Q: The target is CutC, a PF03932 family protein from Bacillaceae: MELEIITLNETDTLQVERLGATRVELVSAIQEGGLTPSYGTIKTVLNKANIPVQIMIRPHSYRFVYNETDWQIMKEDLLAIKSLGGNRIVFGALSLDVYIDERLLYKVIECVPDFDITFHRAFDDALSQVEAYHILNKYKHHVKRILTSGGKPKAIDGIDNLRQLIQLSKQLNGPKILVGSGVKPSNLKILHNELQATEYHIGSGVRLHQDFSKALDASKMKQVTSYLF

The binder is a nanobody with this starting sequence: QVQLQESGGGLVQAGGSLRLSCAASGSIDDFILMGWYRQAPGKLRELVAAIFRRGFTNYADSVKGRFTISRDNAKNTVYLQMNSLKAEDTAVYYCNAFDAREPPWKQYWGQGTQVTVSS

Backbone model:
């Protein structure tokens, strides 16, 4: 069982580790859906964290389509993470036709072949999740999991698709399904009863007032960990 | 809604070739992908090859370079050309198709065809 929590800095990361998170997703600019954190943020988190840290590689929030200039920024960020001893990222890209951008994924893998990759919610915008899953399965040595809400705004609305994706992951022995978007203590029991997923991703659902500007809520974290573990 | 019928299995000597066919009862253009799985005795079912509606293909590492998946839309049929067969290729081979035009997605399976490779 994996519990992944979104964190914005070192303080968040150390708190969720103490409160029972098994992995973190480190981002900046959460109001834009999460962008690549600053070098200083990455360095301080990697120096202190004792649980896996997946670092966002996302240079802008306009769409999941990237040009050559965007790739050069991503490449420099990947190399910076490697120089700091990191080897875990969050990545996602689509072509203009809303298919998985395999060409760019291959460039990422070629640049940092040892890295553990989470493919993010660009997957939920793909034209077909069945096709997208099969494409990502080709890279399962590197893409270890896919963060998805089943193509819906919230995971609770995507249960039928998520169940099928989890079944497909088992059938192919492929990337794991990391269930995310709108996951919180009040809906986690329903989600887990319906899905029996092995990985859950929670952002604002474990914060005071469900607000990223507020502290992590230890009571909400305890509700989640007591149910999953 | 859709039935898938495999044919072309049988007994073959190692190094030989077989061609499997999977005939669909409806248009294969309705499927985002079709493919072949296999299950050897005491093993889990595994993906062998897939062909996507857009035309690209995916192969298991163990068969890459030896097997070729193709399709004929006019005949609503998918083929698996199996060359340089090995004893390890002995399994029941199943045709599979995904209809993902609308949720919930529908997955269809054939009844399977036996392939036996003698050493």
């Amino acid at each position: 069982m994996e519990l992944e929590i979104i964190t914005l800095n070192e303080t968040d990361t150390l708190q969720v580790e103490r409160l029972g998170a098994t992995r973190v997703e480190l981002v900046s600019a959460i109001q834009e859906g999460g962008l690549t954190p600053s070098y200083g943020t990455i360095k301080t988190v990697l120096n202190k964290a004792n649980i896996p840290v997946q670092i966002m590689i996302r240079p802008h929030s306009y769409r999941f389509v990237y040009n050559e200039t965007d790739w050069q920024i991503m490449k420099e960020d990947l190399l910076a993470i490697k120089s700091l001893g990191g080897n875990r990222i969050v990545f996602g890209a689509l072509s203009l036709d809303v298919y998985i951008d395999e060409r760019l994924l291959y460039k990422v893998i070629e640049c940092v072949p040892d890295f553990d990759i989470t493919f993010h919610r660009a997957f939920d915008d793909a034209l077909s999740q069945v096709e997208a899953y099969h494409i990502l399965n080709k890279y399962k040595h590197h893409v270890k999991r896919i963060l998805t809400s089943g193509g819906k705004p919230k995971a609770i609305d995507g249960i039928d698709n998520l169940r099928q994706l989890i079944q497909l992951s088992k059938q192919l022995n492929g990337p794991k399904i990391l269930v995310g978007s709108g996951v919180k203590p009040s809906n986690l029991k329903i989600l887990h009863n319906e899905l029996q997923a092995t990985e859950y991703h929670i952002g604002s659902g474990v914060r005071l007032h469900q607000d990223f500007s507020k502290a992590l809520d230890a009571s909400k974290m305890k509700q989640v960990t007591s149910y999953l573990f | 809604q859709v039935q898938l019928q495999e044919s072309g299995g049988g007994l073959v000597q190692a190094g030989g070739s077989l061609r499997l066919s999977c005939a669909a009862s409806g248009s294969i253009d309705d499927f985002i992908l079709m493919g072949w799985y296999r299950q050897a005795p005491g093993k889990l079912r595994e993906l062998v090859a897939a062909i996507f509606r857009r035309g690209f293909t995916n192969y298991a590492d163990s068969v890459k370079g030896r097997f070729t998946i193709s399709r004929d839309n006019a005949k609503n049929t998918v083929y698996l050309q199996m060359n340089s067969l090995k004893a390890e290729d002995t399994a029941v081979y199943y045709c599979n198709a995904f209809d993902a035009r609308e949720p919930p997605w529908k997955q269809y399976w054939g009844q399977g065809t036996q392939v036996t490779v003698s050493s």

Where do they meet?

A: At a mostly helical site. With each chain numbered sequentially, rather than by an antibody scheme, the binder's CDR1 and CDR2 loops sit around target Glu131 and His134. CDR3 covers target Val130 and residues from Asn161 to Gln171, while the framework meets target Gln171 and Leu172. All structures and binding outcomes here are predictions, with no measurements behind them.

Q: The starting design is our parent sequence until a variant outranks it. What does the first round, Asn58Glu/Trp105Leu, do?

A: In CDR2, Asn58 touches target Lys138. In CDR3, Trp105 lies against target Gln129, Val130, Asn161, Gln164 and Leu165, and its backbone hydrogen-bonds to that Gln164. The variant is predicted to bind much more weakly. It has no reliable modelled placement, and neither replacement can be singled out.

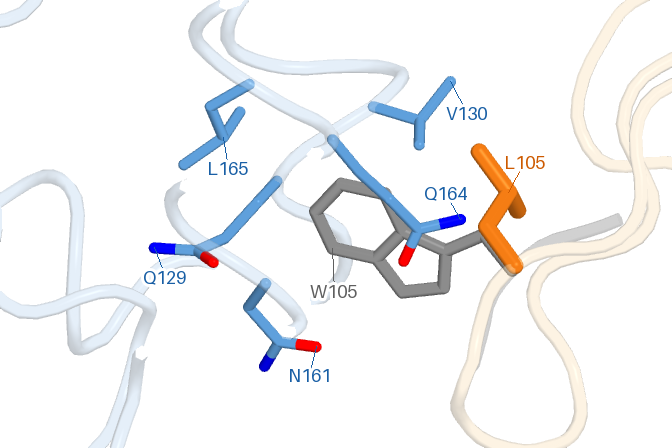
Trp105Leu is overlaid on the parent's pose near target Val130 and Gln164, with the old side chain gray, the new one orange and target residues blue. These views use one predicted model apiece and draw its polar contacts as dashes; a bond that most other predictions lack is treated as absent in the text.

Q: What about Arg54Lys/Trp105Phe?

A: Arg54, in CDR2, touches target Tyr99 and forms a salt bridge with target Glu131; Trp105 has the contacts just described. This is expected to be a much weaker binder, and its position is also uncertain. Keeping a positive charge and an aromatic ring is apparently not enough.

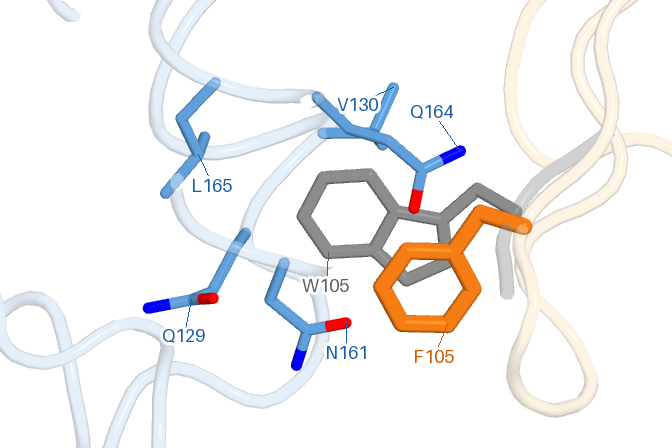
Trp105Phe is overlaid on the parent's pose beside target Gln129, Val130 and Leu165.

Q: And Asn58Asp alone?

A: Asn58 rests against target Lys138, and this replacement is predicted to be very harmful. An acid beside a lysine might look attractive, but there is no dependable structure to explain the loss. Both acidic variants fare badly, which suggests that position 58 tolerates negative charge poorly.

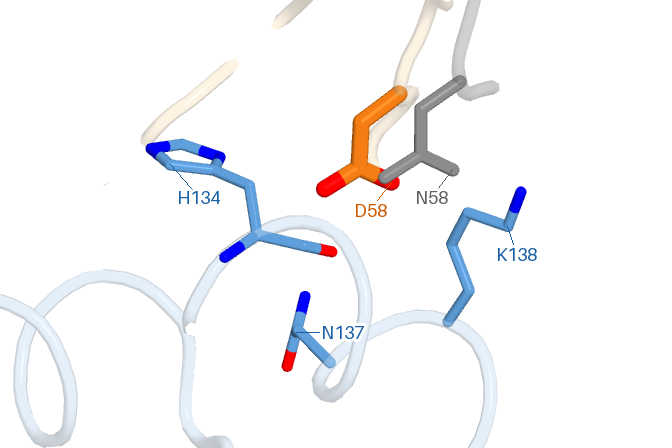
Asn58Asp is shown with target His134, Asn137 and Lys138.

Q: How does Phe98Trp fare?

A: Phe98, in CDR3, contacts target Val130, His134 and Leu168. The variant is predicted to bind much more tightly and becomes the parent sequence. Trp98 keeps target Val130 and Leu168 but not His134, and binder Ile32 loses target Val130. The larger ring may fill this hydrophobic patch better, although the contacts alone do not explain the gain.

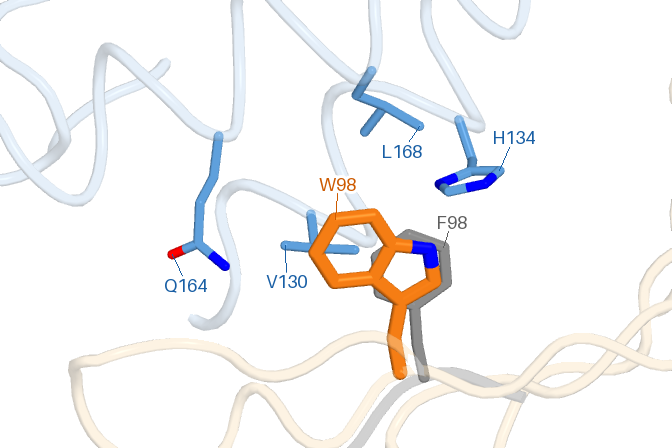
Phe98Trp appears among target Val130, His134 and Leu168.

Q: What happens with Trp98Val/Pro103His?

A: Trp98 spans target Val130 and Leu168, while Pro103, also in CDR3, touches target Asn161. The pair is predicted to bind much worse. His103 adds a hydrogen bond to target Asn161, but Val98 reaches only target Val130, and binder Gln107 loses its hydrogen bond to target Gln171. Lost bulk at 98 is a plausible cause, though it is not isolated.

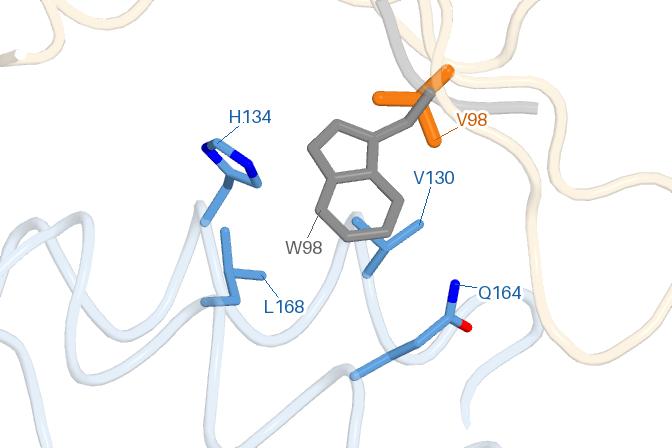
Trp98Val is drawn with target Val130, His134 and Leu168.

Q: And Pro103Ser by itself?

A: Replacing the proline that leans on target Asn161 is predicted to be helpful here, so Ser103 joins Trp98 in the parent sequence. Serine hydrogen-bonds to that asparagine, and a small polar residue probably suits its amide better than a proline ring does.

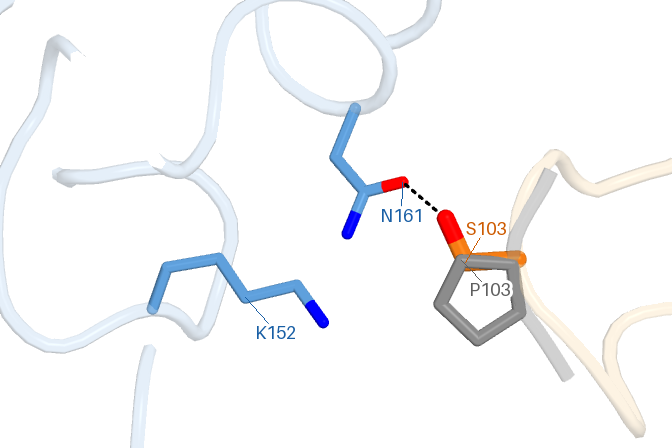
Pro103Ser is shown near target Lys152 and Asn161.

Q: What comes of Leu33Thr/Trp98Val?

A: Leu33, in CDR1, meets target His134, and Trp98 meets target Val130 and Leu168. A much weaker binder is expected. Thr33 only grazes target Val130, Val98 misses target Leu168, and framework Tyr37 loses its hydrogen bond to target Gln171. Both valine variants point toward a need for bulk at 98, but each carries another replacement.

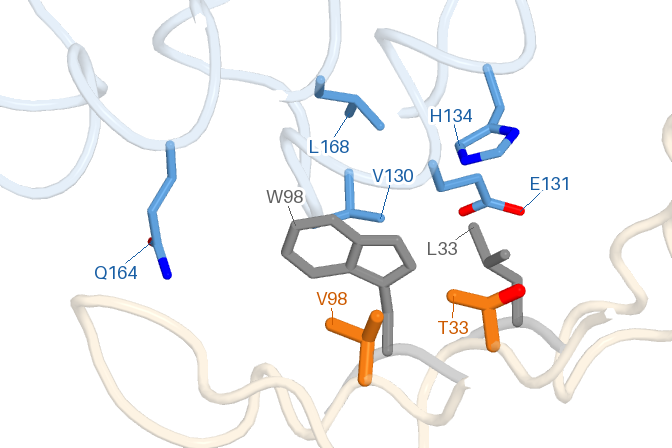
Leu33Thr and Trp98Val appear with target Val130, His134 and Leu168.

Q: How about Phe56Tyr/Trp105Tyr?

A: Phe56, in CDR2, touches target Ile135, and Trp105 occupies its patch around target Val130 and Leu165. Together the replacements are predicted to be very harmful. Yet Tyr56 hydrogen-bonds to target Glu102 and Lys138, and Tyr105 to target Gln129 and the Gly150 backbone. Framework Tyr37 and Trp109 both lose target Gln171, so the new bonds may come at the expense of fit elsewhere.

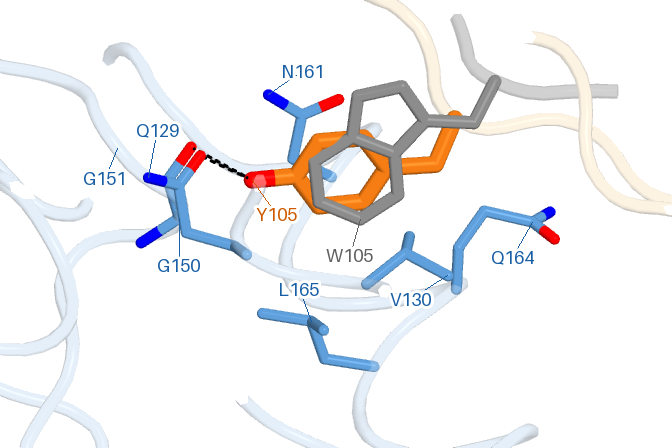
Trp105Tyr is shown among target Gln129, Val130, Gly150 and Asn161.

Q: What does Leu33Ile/Phe56Tyr do?

A: Leu33 contacts target His134, and Phe56 target Ile135. This variant is predicted to bind better, and both replacements enter the parent sequence. Ile33 keeps the histidine contact, Tyr56 retains target Ile135 while hydrogen-bonding to target Glu102 and Lys138, and binder Phe52 also reaches target Ile135. Broader CDR2 contact may help, but either replacement could account for the gain.

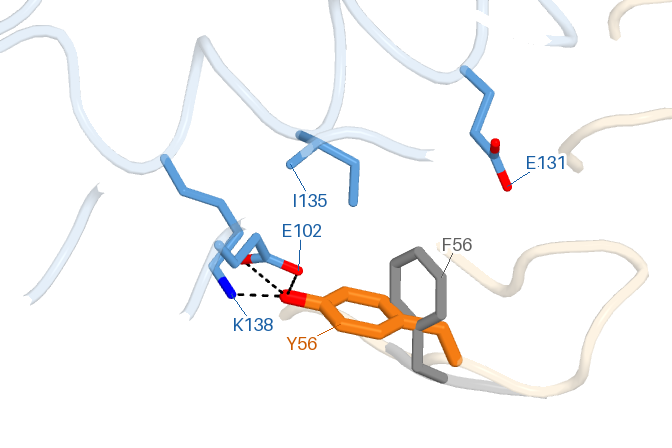
Phe56Tyr is drawn with target Glu102, Ile135 and Lys138.

Q: And Trp105Phe on its own?

A: Trp105 still lies between target Gln129, Val130, Asn161, Gln164 and Leu165. With phenylalanine, the nanobody is predicted to bind more weakly. Those neighbours remain, but the backbone hydrogen bond moves from target Gln164 to Asn161, and binder Ala100 loses target Val130. The smaller ring seems to seat the loop differently.

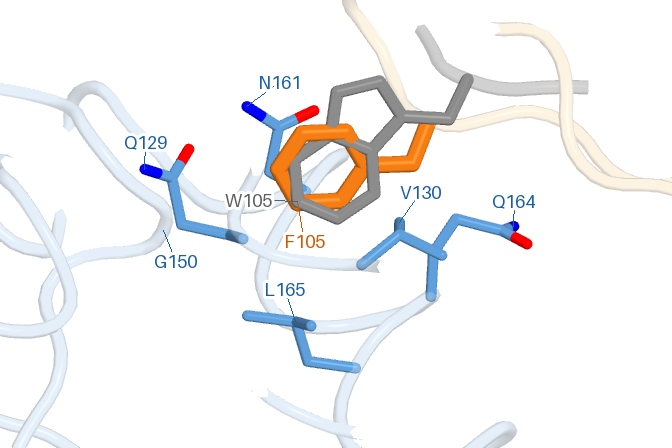
Trp105Phe appears beside target Val130, Asn161 and Gln164.

Q: What is the effect of Ala100Phe?

A: Ala100, in CDR3, sits against target Val130. The replacement is predicted to be very harmful. Phe100 finds no lasting contact, binder Tyr37 loses target Gln171, and binder Trp105 loses its backbone bond to target Gln164. There is probably too little room for a ring.

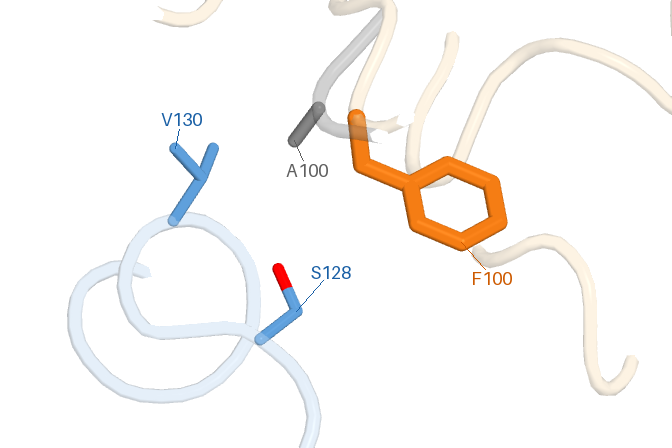
Ala100Phe is shown with target Ser128 and Val130.

Q: How does Tyr56Ile compare?

A: Tyr56 touches target Ile135 and hydrogen-bonds to target Glu102 and Lys138. The change is predicted to be harmless, with no clear gain, so the parent sequence keeps tyrosine. Ile56 only brushes target Glu102 and Ile135. The hydrogen bonds may therefore add little net benefit, perhaps because water satisfies those groups similarly well.

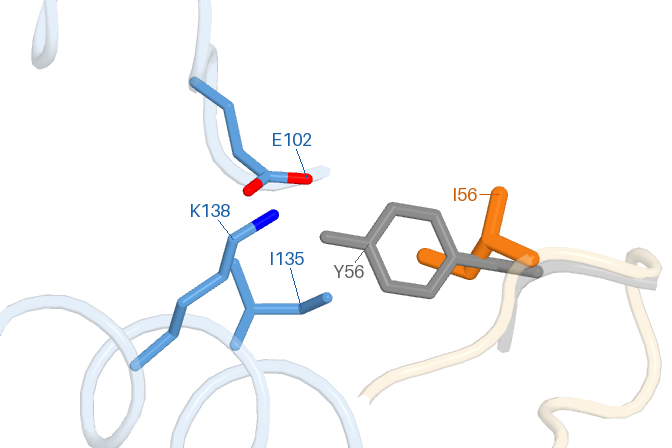
Tyr56Ile is drawn near target Glu102, Ile135 and Lys138.

Q: What about Arg54Thr?

A: Arg54 lies against target Tyr99 and Glu131, forming a salt bridge with the latter. The variant is expected to be a weaker binder. Thr54 retains only the tyrosine contact, making the lost charge pair a likely cause.

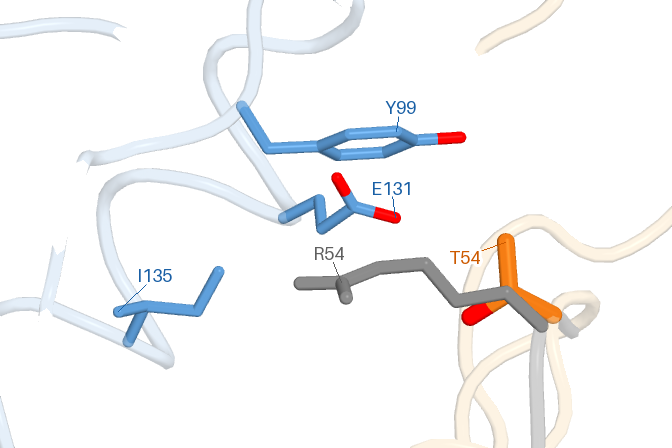
Arg54Thr appears with target Tyr99, Glu131 and Ile135.

Q: And Arg54Ile?

A: The same arginine contacts, target Tyr99 and Glu131, are involved, and this variant is predicted to bind much worse than the parent sequence. Ile54 also keeps only the tyrosine, while binder Ile32 shifts from target Val130 to Glu131. Beyond the missing salt bridge, a wholly nonpolar side chain may suit the nearby acid less than threonine does.

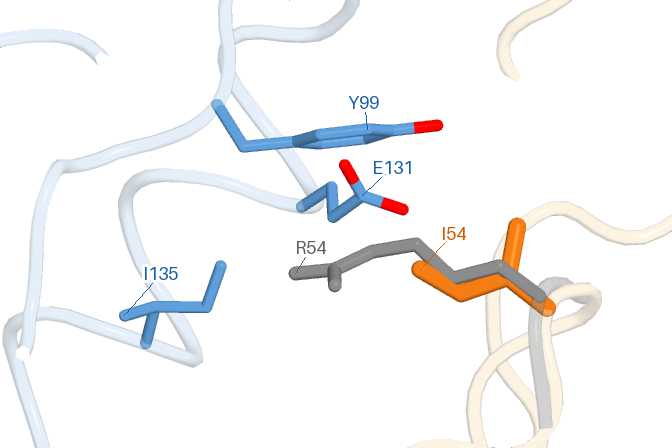
Arg54Ile is shown beside target Tyr99, Glu131 and Ile135.

Q: What does the round with Pro104Thr show?

A: Pro104, in CDR3, makes only glancing contact with target Asn161 and Gln164. Its replacement is predicted to be harmful. Thr104 skims target Asn161, and binder Ser103 loses its hydrogen bond to that residue. Proline may serve mainly to hold the loop in shape.

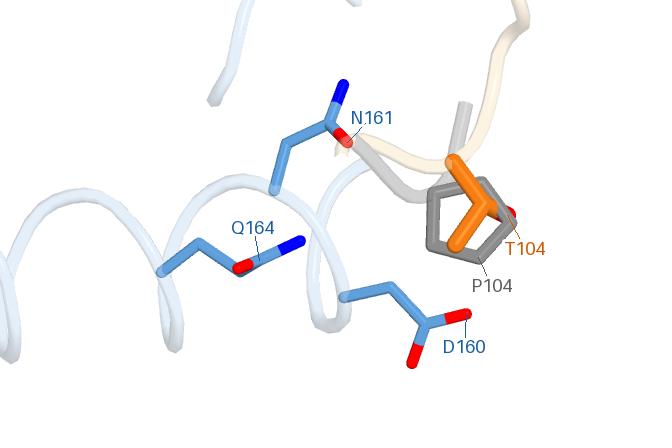
Pro104Thr is drawn with target Asp160, Asn161 and Gln164.

Q: How does Phe52Trp fare?

A: Phe52, in CDR2, covers target Glu131, His134 and Ile135. The variant is predicted to bind more weakly, although Trp52 keeps those neighbours and adds a hydrogen bond to target Glu131. The contacts do not explain this loss.

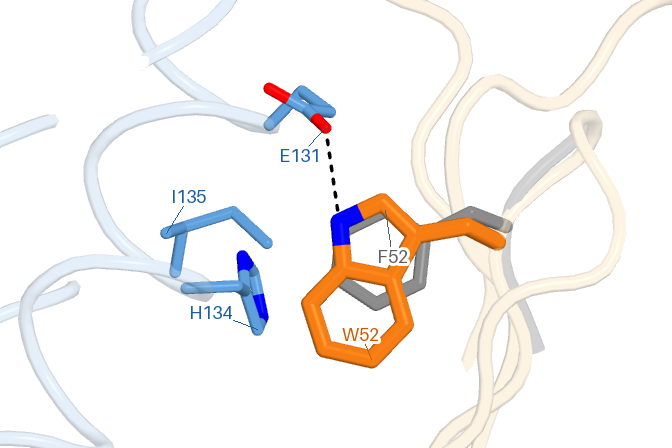
Phe52Trp appears among target Glu131, His134 and Ile135.

Q: What happens with Trp105Ser?

A: Trp105 bridges the target's Gln129 and Val130 and its Asn161, Gln164 and Leu165. With serine, the design is predicted to bind worse. Only this position's backbone bond to target Gln164 survives, and binder Ile32 and Ala100 both lose target Val130. Losing the ring's broad surface is the likely cost.

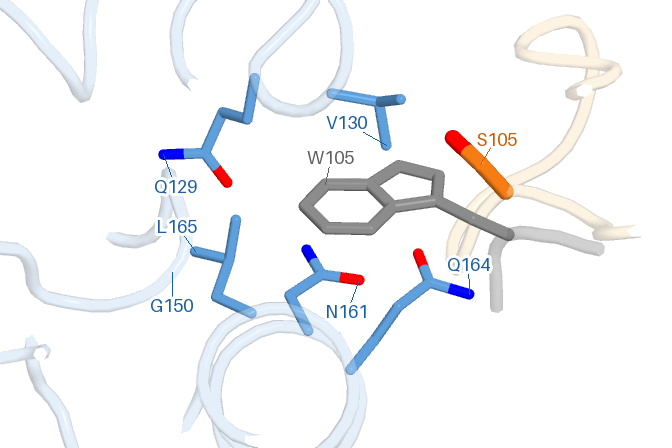
Trp105Ser is shown with target Gln129, Val130, Gln164 and Leu165.

Q: Which design ranks highest overall?

A: The one carrying Leu33Ile/Phe56Tyr/Phe98Trp/Pro103Ser, which is predicted to bind much more tightly than the start. Its sequence is: QVQLQESGGGLVQAGGSLRLSCAASGSIDDFIIMGWYRQAPGKLRELVAAIFRRGYTNYADSVKGRFTISRDNAKNTVYLQMNSLKAEDTAVYYCNAWDARESPWKQYWGQGTQVTVSS

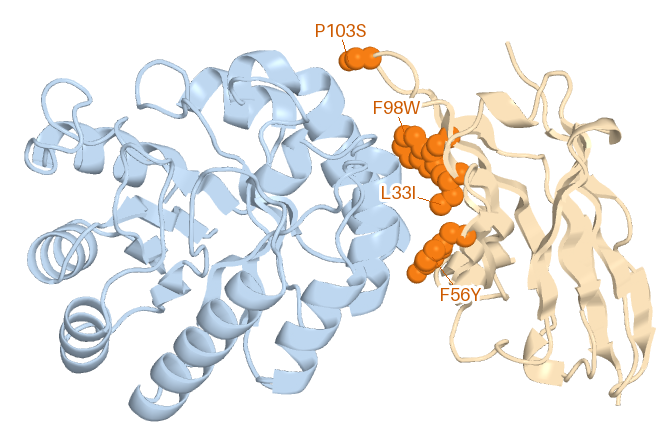
The whole final complex shows the target in pale blue and the binder in pale orange, with side chains that differ from the start as orange spheres.

Q: So what does this target want from a binder?

A: In CDR3, the predictions favor tryptophan at 98 against target Val130 and Leu168, and another at 105 across the patch around target Gln129 and Leu165. Between them they favor a small alanine at 100, a serine at 103 that hydrogen-bonds to target Asn161, and proline at 104.

In CDR2 they favor Phe52, a neutral Asn58, and Arg54 paired with target Glu131. Position 56 accepts tyrosine or isoleucine. The top design also holds binder Ile33 against target His134, and binder Tyr37, Gln107 and Trp109 against target Gln171, though none of these is varied alone.

The predictions argue against acids at 58, uncharged replacements at 54, extra bulk at 52 or 100, and smaller side chains at 98 or 105. An added hydrogen bond does not by itself signal tighter predicted binding.